Designing a minibinder against a DsbA family oxidoreductase

The binder covered an exposed strand, a neighboring helix and nearby loops on a DsbA family oxidoreductase from unclassified Chloroflexota. This surface offered backbone hydrogen-bonding groups amid a mix of hydrophobic and polar side chains.

Target sequence: MHIDIYHDTVCPWCRLGWEHLKLALARWQGEPVTVRHRPFFLNPDVPPEGYDFLPYMRQKFAGRMTPEMAFAGPTEAGKRIGVTYRFDLITKMPNTLLSHRLIELSPEAQRERVIEGIYAAYFEHGQDIGQIDVLANIAAEAGLDREAIAAALAGKDAEAEVLAQVRQAQQLGVQGVPLFVLDNLYAISGAHPPETLLNALRQVVENRSPATSGT

Starting binder sequence: MRIKYKKVKLNGYEYLSASVYDDDGNLEAVFMVRPDKIETFESFLKKFPLPKEVLEEIYEKLKKLR

A model of the two together, with the target as the first chain:
Amino acid sequence: MHIDIYHDTVCPWCRLGWEHLKLALARWQGEPVTVRHRPFFLNPDVPPEGYDFLPYMRQKFAGRMTPEMAFAGPTEAGKRIGVTYRFDLITKMPNTLLSHRLIELSPEAQRERVIEGIYAAYFEHGQDIGQIDVLANIAAEAGLDREAIAAALAGKDAEAEVLAQVRQAQQLGVQGVPLFVLDNLYAISGAHPPETLLNALRQVVENRSPATSGT
Amino acid sequence: MRIKYKKVKLNGYEYLSASVYDDDGNLEAVFMVRPDKIETFESFLKKFPLPKEVLEEIYEKLKKLR
């Protein structure tokens, strides 16, 4: 079974969706599962230098909710599974092209560790993941060559690949990340509880047989 | 609540898509299915906490879209 996760590196529910899927997969007793994260931009208007975090979030949610109301959900859900959010430490809303380029440049063996490192750097430590030196340090902690990554990000490596994938995701008209595409058969949005995800995976396997009424 | 239905191509596959919006126009959920899997889609959706009326609308509208 193959699962694509469409995510953005500044999306707190995308981080939780990944953690929930990992908890579901720890209980999975079926066939091997492969997972790939695919880029999506929640905030395509953010310039390369980024915006100040709290003013941007206030403007984004104006007339709907306060940023504090929007942060409460991920924070409480994270506590239930030992995932920490420090929205109070975040000072920048970064452009996420560079962080997605780092993920694309990462070999398969290190890619999940890189993704988790990006989420932790931003959500737990308030680091600016729009900065090459921050991303290069994350790469090094995941076992990649820091200087090679910094040089690649300073150039254009993986830029065309990321933008092509983002353009394809935008054709869906999706603003509901995380989006889970299950075995190229079904897709669902949202950081669903681990049990809900596990039951969905079981249903994907059960539904692969040709329906006798659908022949 | 409002649900929008469309055909979408992703990674070389065509999907039938239902996008659920709340009363304020915010996107609340997306469900997608391959056209050849629509007959089993109802059993897949039952794994999610959705009102029966919503599930029935999504299923019937996506069948018509196919």
């Amino acid at each position: 079974m193959h699962i694509d996760i469409y995510h953005d590196t500044v999306c707190p529910w995308c981080r939780l969706g990944w953690e929930h899927l990992k908890l579901a997969l720890a209980r999975w007793q079926g066939e091997p599962v492969t997972v790939r994260h695919r880029p999506f931009f929640l905030n395509p208007d953010v310039p390369p230098e980024g915006y100040d975090f709290l003013p941007y979030m206030r403007q984004k949610f104006a007339g709907r909710m306060t940023p504090e109301m929007a942060f409460a959900g991920p924070t409480e859900a994270g506590k239930r599974i030992g995932v920490t959010y420090r929205f109070d430490l975040i000072t920048k809303m970064p452009n996420t092209l560079l962080s997605h380029r780092l993920i694309e440049l990462s070999p398969e063996a290190q890619r999940e560790r890189v993704i988790e490192g990006i989420y932790a750097a931003y959500f737990e430590h308030g680091q600016d993941i729009g900065q090459i030196d921050v991303l290069a340090n994350i790469a090094a902690e995941a076992g990649l060559d820091r200087e090679a990554i910094a040089a690649a990000l300073a150039g254009k490596d993986a830029e065309a690949e990321v933008l092509a994938q983002v353009r394809q995701a935008q054709q869906l008209g999706v603003q509901g990340v995380p989006l889970f595409v299950l075995d190229n058969l079904y897709a669902i949005s949202g950081a669903h509880p681990p049990e809900t995800l596990l039951n969905a995976l079981r249903q994907v396997v059960e539904n692969r047989s040709p329906a006798t009424s659908g022949t | 609540m409002r649900i929008k239905y469309k055909k979408v191509k992703l990674n070389g596959y065509e999907y039938l898509s239902a996008s659920v919006y709340d009363d304020d126009g915010n996107l609340e959920a997306v469900f997608m299915v391959r056209p050849d899997k629509i007959e089993t889609f109802e059993s897949f959706l039952k794994k999610f906490p959705l009102p029966k009326e919503v599930l029935e609308e999504i299923y019937e509208k996506l069948k018509k879209l196919r």

The 66-residue binder paired its third strand with the target strand running from Leu185 to Ser189. Its first helix lay against the target helix containing Ala200 and Gln203, while its first strand reached target Tyr6 and Leu172. All structures were modeled, and every statement about binding is a prediction from those models, not a measurement. Each trial mutated the current lead, meaning the best binder so far, and was judged against it.

Trial 1. Phe44→Gln was predicted to destabilize the complex severely. From the binder's first helix, Phe44 had nestled among target Leu182, Tyr186, Ile188, Ala200, Gln203 and Val204. With glutamine there, no reliable binding arrangement emerged. A polar amide was probably a poor substitute for an aromatic ring in this largely hydrophobic pocket, and the starting design remained the current lead.

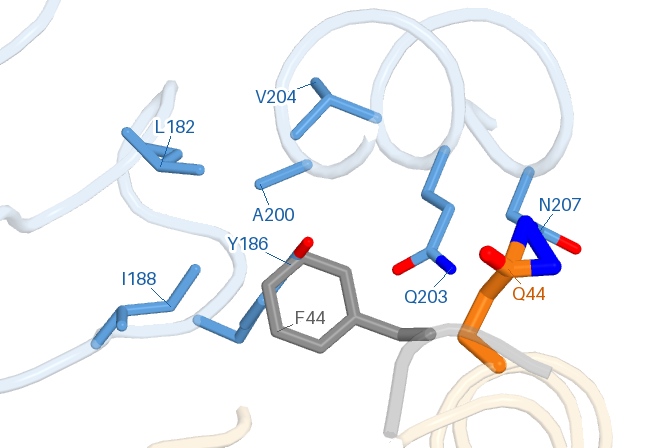
Phe44→Gln, with the old side chain in gray, the new one in orange, and target residues including Leu182, Tyr186 and Ile188 in blue. The close-ups each come from a single predicted structure, whose polar contacts are dashed; the description keeps to bonds found in a majority of the models.

Trial 2. Leu10→Lys + Phe44→Asn + Phe48→Leu was expected to reduce affinity sharply. Binder Leu10 had touched target Tyr6 and Leu172, Phe44 had filled its pocket, and the loop residue Phe48 had covered target Ile188, His192 and Thr196. The variant could not be placed with confidence and was dropped. Another polar residue at position 44 was a plausible cause, but three hydrophobic contacts had changed at once.

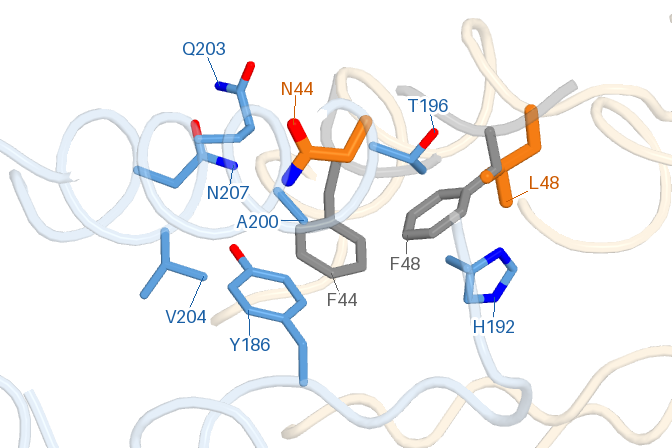
Phe44→Asn + Phe48→Leu, overlaid on the earlier design's pose, near target Tyr186, His192, Thr196 and Ala200.

Trial 3. Leu10→Ile was predicted to stabilize the complex. On the first strand, isoleucine kept the contact with target Tyr6, although both it and binder Val8 lost their packing against target Leu172. Elsewhere, binder Tyr15 gained contact with target Tyr186, and binder Lys47 with target Ala200. Beta-branched residues suit strands, so isoleucine may have helped the binder settle differently. This variant became the current lead.

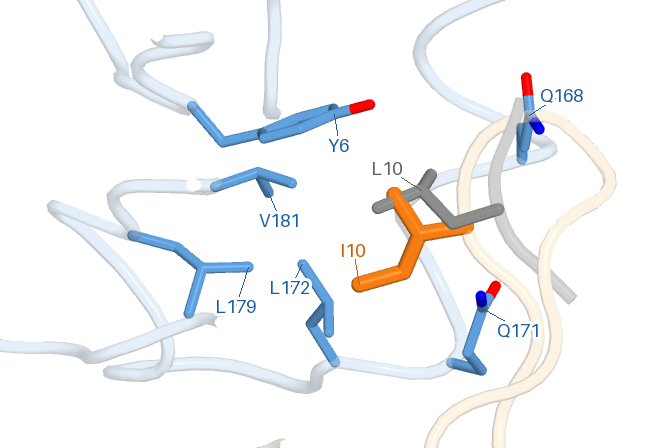
Leu10→Ile beside target Tyr6, Leu172 and Val181.

Trial 4. With Ala29→Thr + Met32→Val + Thr40→Gln, the complex was predicted to be greatly destabilized. On the binder's third strand, Ala29 had only grazed target Ser189, whereas Met32 had lain against target Ala187 and shared a backbone hydrogen bond with it. Thr40, in the binder's helix, had hydrogen-bonded to target Tyr186 and, through its backbone, to Asn207. The variant gave no dependable model to show which change mattered, and it was discarded.

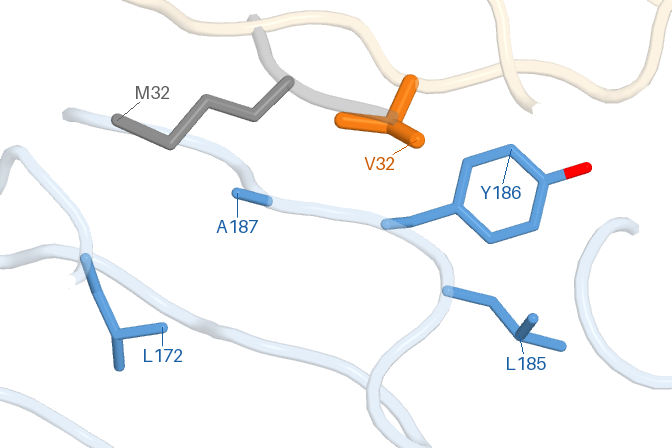
Met32→Val near target Leu172, Leu185, Tyr186 and Ala187.

Trial 5. Lys9→Arg + Ile10→Val + Phe44→Tyr was expected to reduce affinity substantially. The backbone of binder Lys9 had hydrogen-bonded to target Gln171, and Ile10 had rested on target Tyr6. No convincing complex was found, so the current lead stayed. Tyrosine may have forced a hydroxyl into the hydrophobic pocket around position 44, though the two strand mutations could also have contributed.

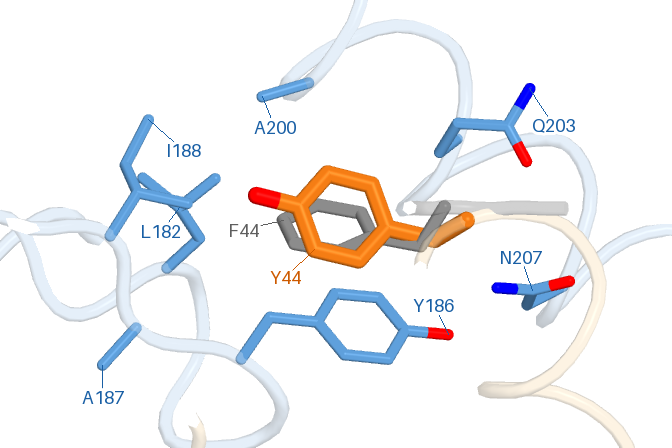
Phe44→Tyr among target Leu182, Tyr186, Ile188 and Ala200.

Trial 6. Lys37→Met was expected to enhance affinity. In the current lead, this loop lysine had packed only against target Leu185, while methionine also reached target Tyr186 and Asn207. A flexible, uncharged side chain probably suited the exposed leucine and aromatic ring better than one ending in a positive charge. Met37 was carried forward alongside Ile10.

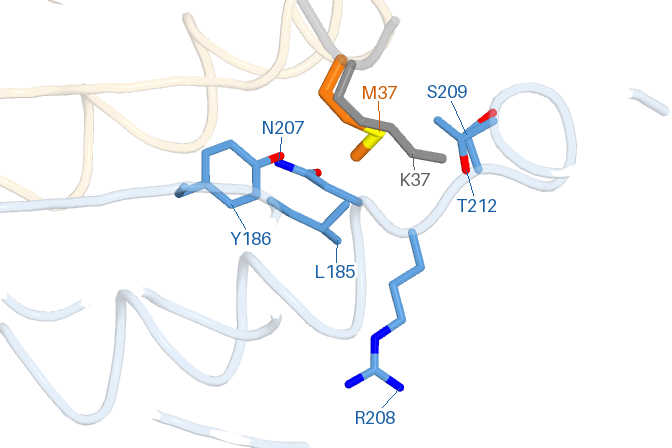
Lys37→Met beside target Leu185, Tyr186 and Asn207.

Trial 7. For Phe41→Tyr, the prediction was a strongly destabilized complex. Both rings at this helix position leaned on target Tyr186, so the contacts did not explain the result. The added hydroxyl may have been hard to accommodate, and the mutation was not kept.

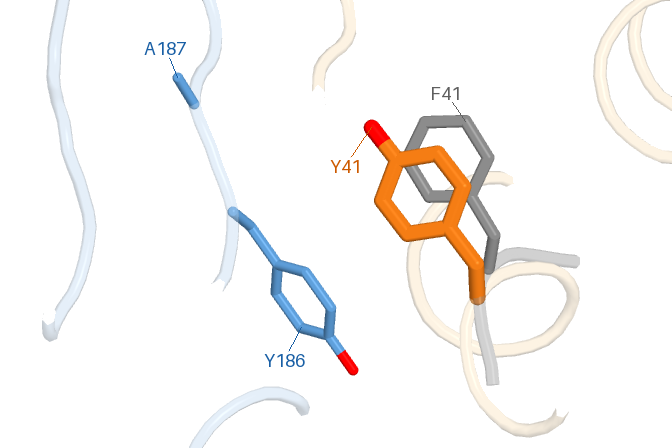
Phe41→Tyr next to target Tyr186 and Ala187.

Trial 8. Val30→Ile was expected to reduce affinity greatly. Val30, on the third strand, had packed against target Ser189 and hydrogen-bonded to it through the backbone. Isoleucine offered the same backbone groups and just one more carbon, yet the binder's placement became uncertain. The contacts gave no clear reason, and the current lead was retained.

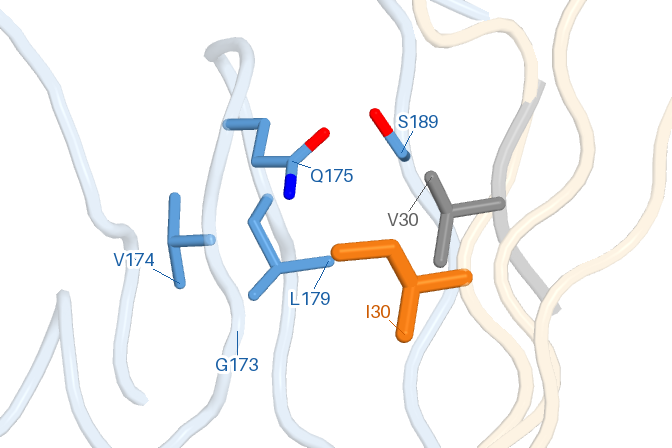
Val30→Ile near target Gln175, Leu179 and Ser189.

Trial 9. Ser19→Glu + Val30→Ile + Phe41→Leu was predicted to stabilize the complex. Ile30 preserved valine's hydrogen bonds and packing with target Ser189. Ser19, on the second strand, had brushed target Gln175, and Phe41 had touched target Tyr186, but neither replacement held a lasting contact with the target. These contacts did not account for the gain. Because Val30→Ile alone had fared badly, its effect apparently depended on one or both accompanying mutations. All three entered the current lead.

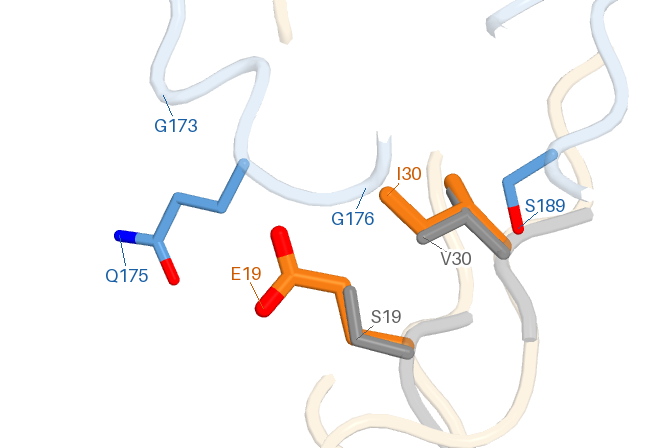
Val30→Ile + Ser19→Glu with target Gly173, Gln175, Gly176 and Ser189.

Trial 10. Tyr15→Phe + Thr40→Asp + Lys47→His left predicted affinity essentially unchanged. On the second strand, Phe15 still lay against target Asn184, Leu185 and Tyr186 but lost the hydrogen bond to the Asn184 backbone. In the helix, Asp40 kept its contacts with target Asn207 while losing the bond to Tyr186, and His47 retained target Asn199 and Gln203 but not Ala200. A new hydrogen bond from binder Asn11 to target Asn184 may have offset these losses. The variant was not adopted.

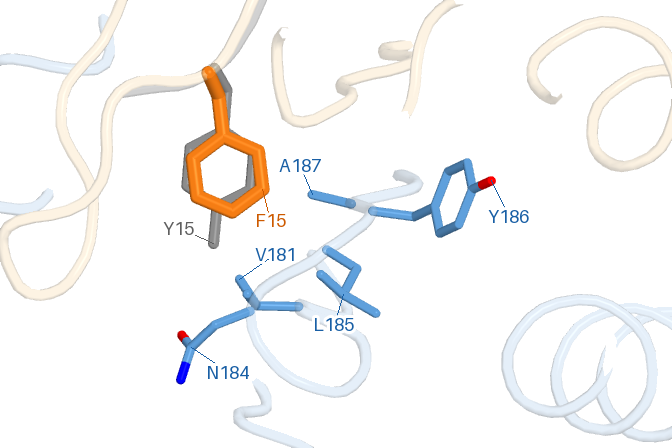
Tyr15→Phe beside target Asn184, Leu185 and Tyr186.

Trial 11. After Ile10→Phe, the complex was predicted to be about as stable as before. Isoleucine had by now been touching target Tyr6 and Val181, and the larger ring added target Gln168, Ala169, Leu172 and Leu179. Meanwhile, binder Arg34 stopped packing against target Asn184. Covering more surface brought no evident net benefit, so Ile10 stayed.

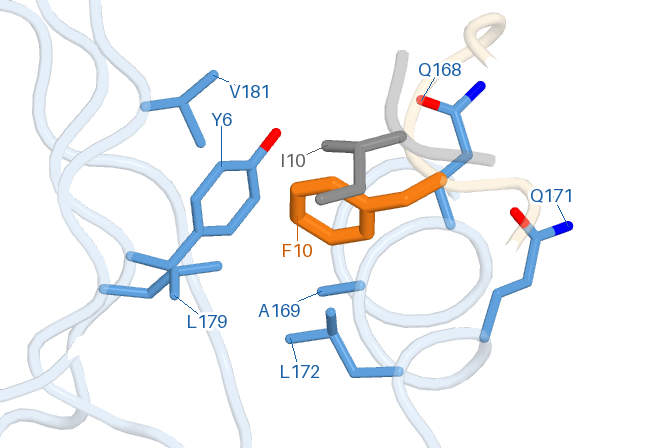
Ile10→Phe among target Tyr6, Gln168, Leu172, Leu179 and Val181.

Trial 12. Lys9→Leu + Arg34→His + Thr40→Asp was predicted to destabilize the complex severely. Lys9 had rested on target Leu172, while the binder's loop residue Arg34 had packed against target Asn184 and Leu185 and hydrogen-bonded to the backbone of each. The variant lacked a trustworthy bound arrangement and was set aside. Asp40 had been tolerated in the combination of trial 10, so suspicion fell on the other two mutations, particularly the loss of arginine's long reach.

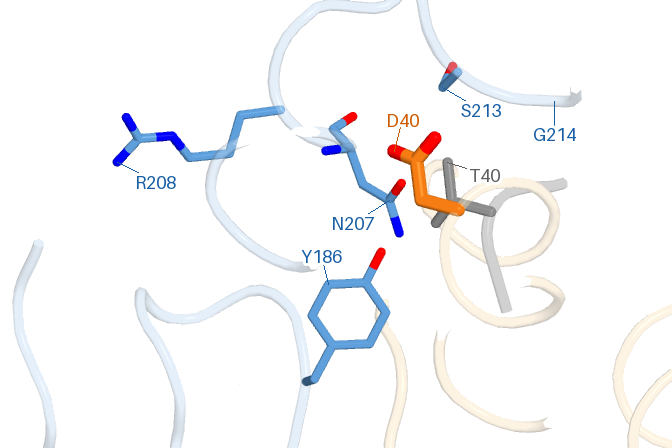
Thr40→Asp, overlaid on the earlier design's pose, near target Tyr186, Asn207 and Arg208.

Trial 13. Tyr13→Phe + Val33→Arg + Ser43→Val was expected to reduce affinity steeply. On the binder's strands, position 13 lost its contact with target Asn184, and position 33 traded packing on target Tyr186 for contact with Leu185 and a hydrogen bond to its backbone. In the helix, valine could not replace serine's hydrogen bond to target Asn207. The binder shifted, gaining hydrogen bonds to target Gln171 and Gln175 but losing those to Asn184 and Arg64, along with packing on Tyr6. The bulky, charged Arg33 may have driven the shift, but it was not tested alone. The current lead stood.

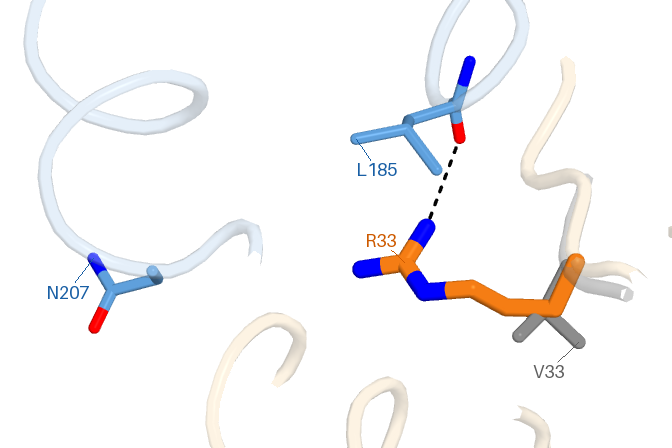
Val33→Arg, with the old binder overlaid on the new pose, near target Leu185 and Asn207.

Trial 14. Phe44→Leu was predicted to destabilize the complex greatly. Phenylalanine had spanned the pocket between the target's strand and helix, from Tyr186 and Ile188 to Ala200 and Val204. With leucine, the binder could not be docked reliably, which suggested that the pocket needed the ring's size and flat shape as well as its hydrophobicity. Phe44 was retained.

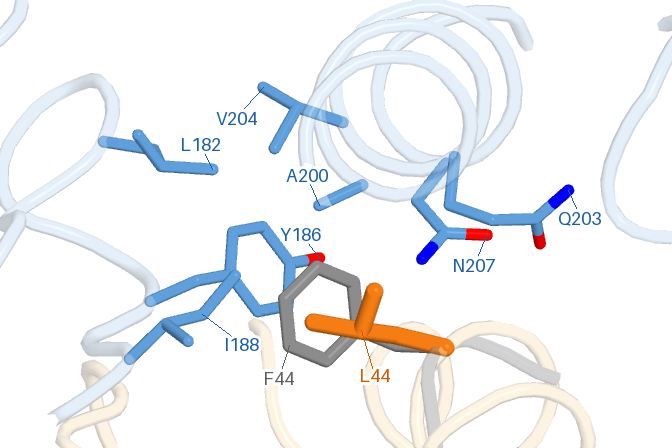
Phe44→Leu among target Leu182, Tyr186, Ile188, Ala200 and Val204.

Trial 15. From Lys6→Asp + Val8→Ser + Arg34→Ala, much reduced affinity was expected. On the first strand, Lys6 and Val8 had made only glancing contact with target Gly173 and Leu172, respectively, whereas Arg34 had engaged target Asn184 and Leu185 closely. No credible binding mode emerged, and the variant was rejected. Losing arginine's side-chain hydrogen bond and packing was a likely contributor, consistent with trial 12, although aspartate and serine might also have weakened the strand.

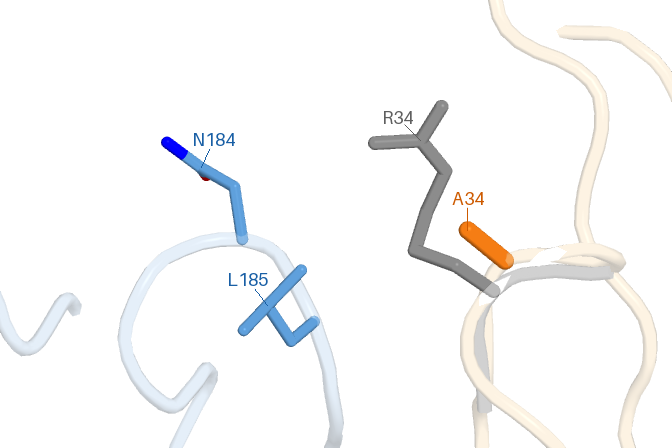
Arg34→Ala, overlaid on the earlier design's pose, beside target Asn184 and Leu185.

The best design overall came from trial 9 and carried Leu10→Ile + Ser19→Glu + Val30→Ile + Lys37→Met + Phe41→Leu. Its interface was modeled with confidence, and its complex was predicted to be far more stable than the starting one.

Final binder sequence: MRIKYKKVKINGYEYLSAEVYDDDGNLEAIFMVRPDMIETLESFLKKFPLPKEVLEEIYEKLKKLR

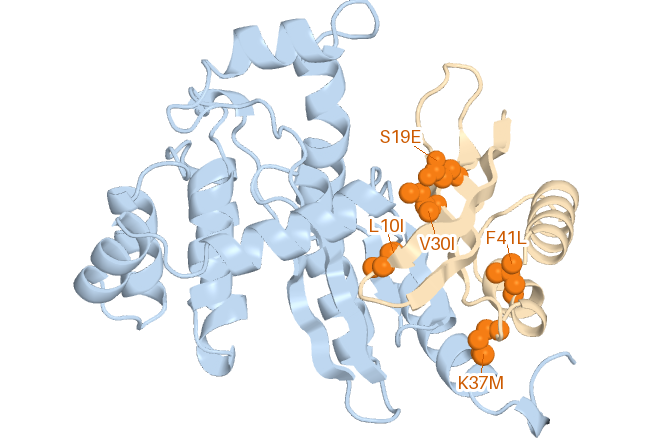
The whole final complex, with the target in pale blue, the binder in pale orange and the side chains that differ from the start as orange spheres.

For this target, the predictions favored a binder that paired its backbone at positions 30, 32 and 34 with target Ser189, Ala187 and Leu185, and placed phenylalanine at position 44 in the adjoining hydrophobic pocket. They preferred methionine to lysine at binder position 37, beside target Leu185 and Tyr186. At binder position 10, facing target Tyr6, isoleucine outperformed leucine, and phenylalanine did about as well as isoleucine. The best design also kept Val33, Arg34 and Phe48, supplying a small hydrophobic group, a long hydrogen-bond donor and an aromatic ring, although these were only tested in combinations. Binder positions 15, 40 and 47 tolerated one joint substitution that preserved most of their packing.

The predictions argued most clearly against replacing binder Phe44, whether with polar glutamine or smaller leucine, and against tyrosine at position 41. Less directly, they disfavored removing Arg34 or putting a large charged residue at position 33. Isoleucine at position 30 was favored only in company with Glu19 and Leu41, so even a conservative mutation had to be judged in the context of the whole binder.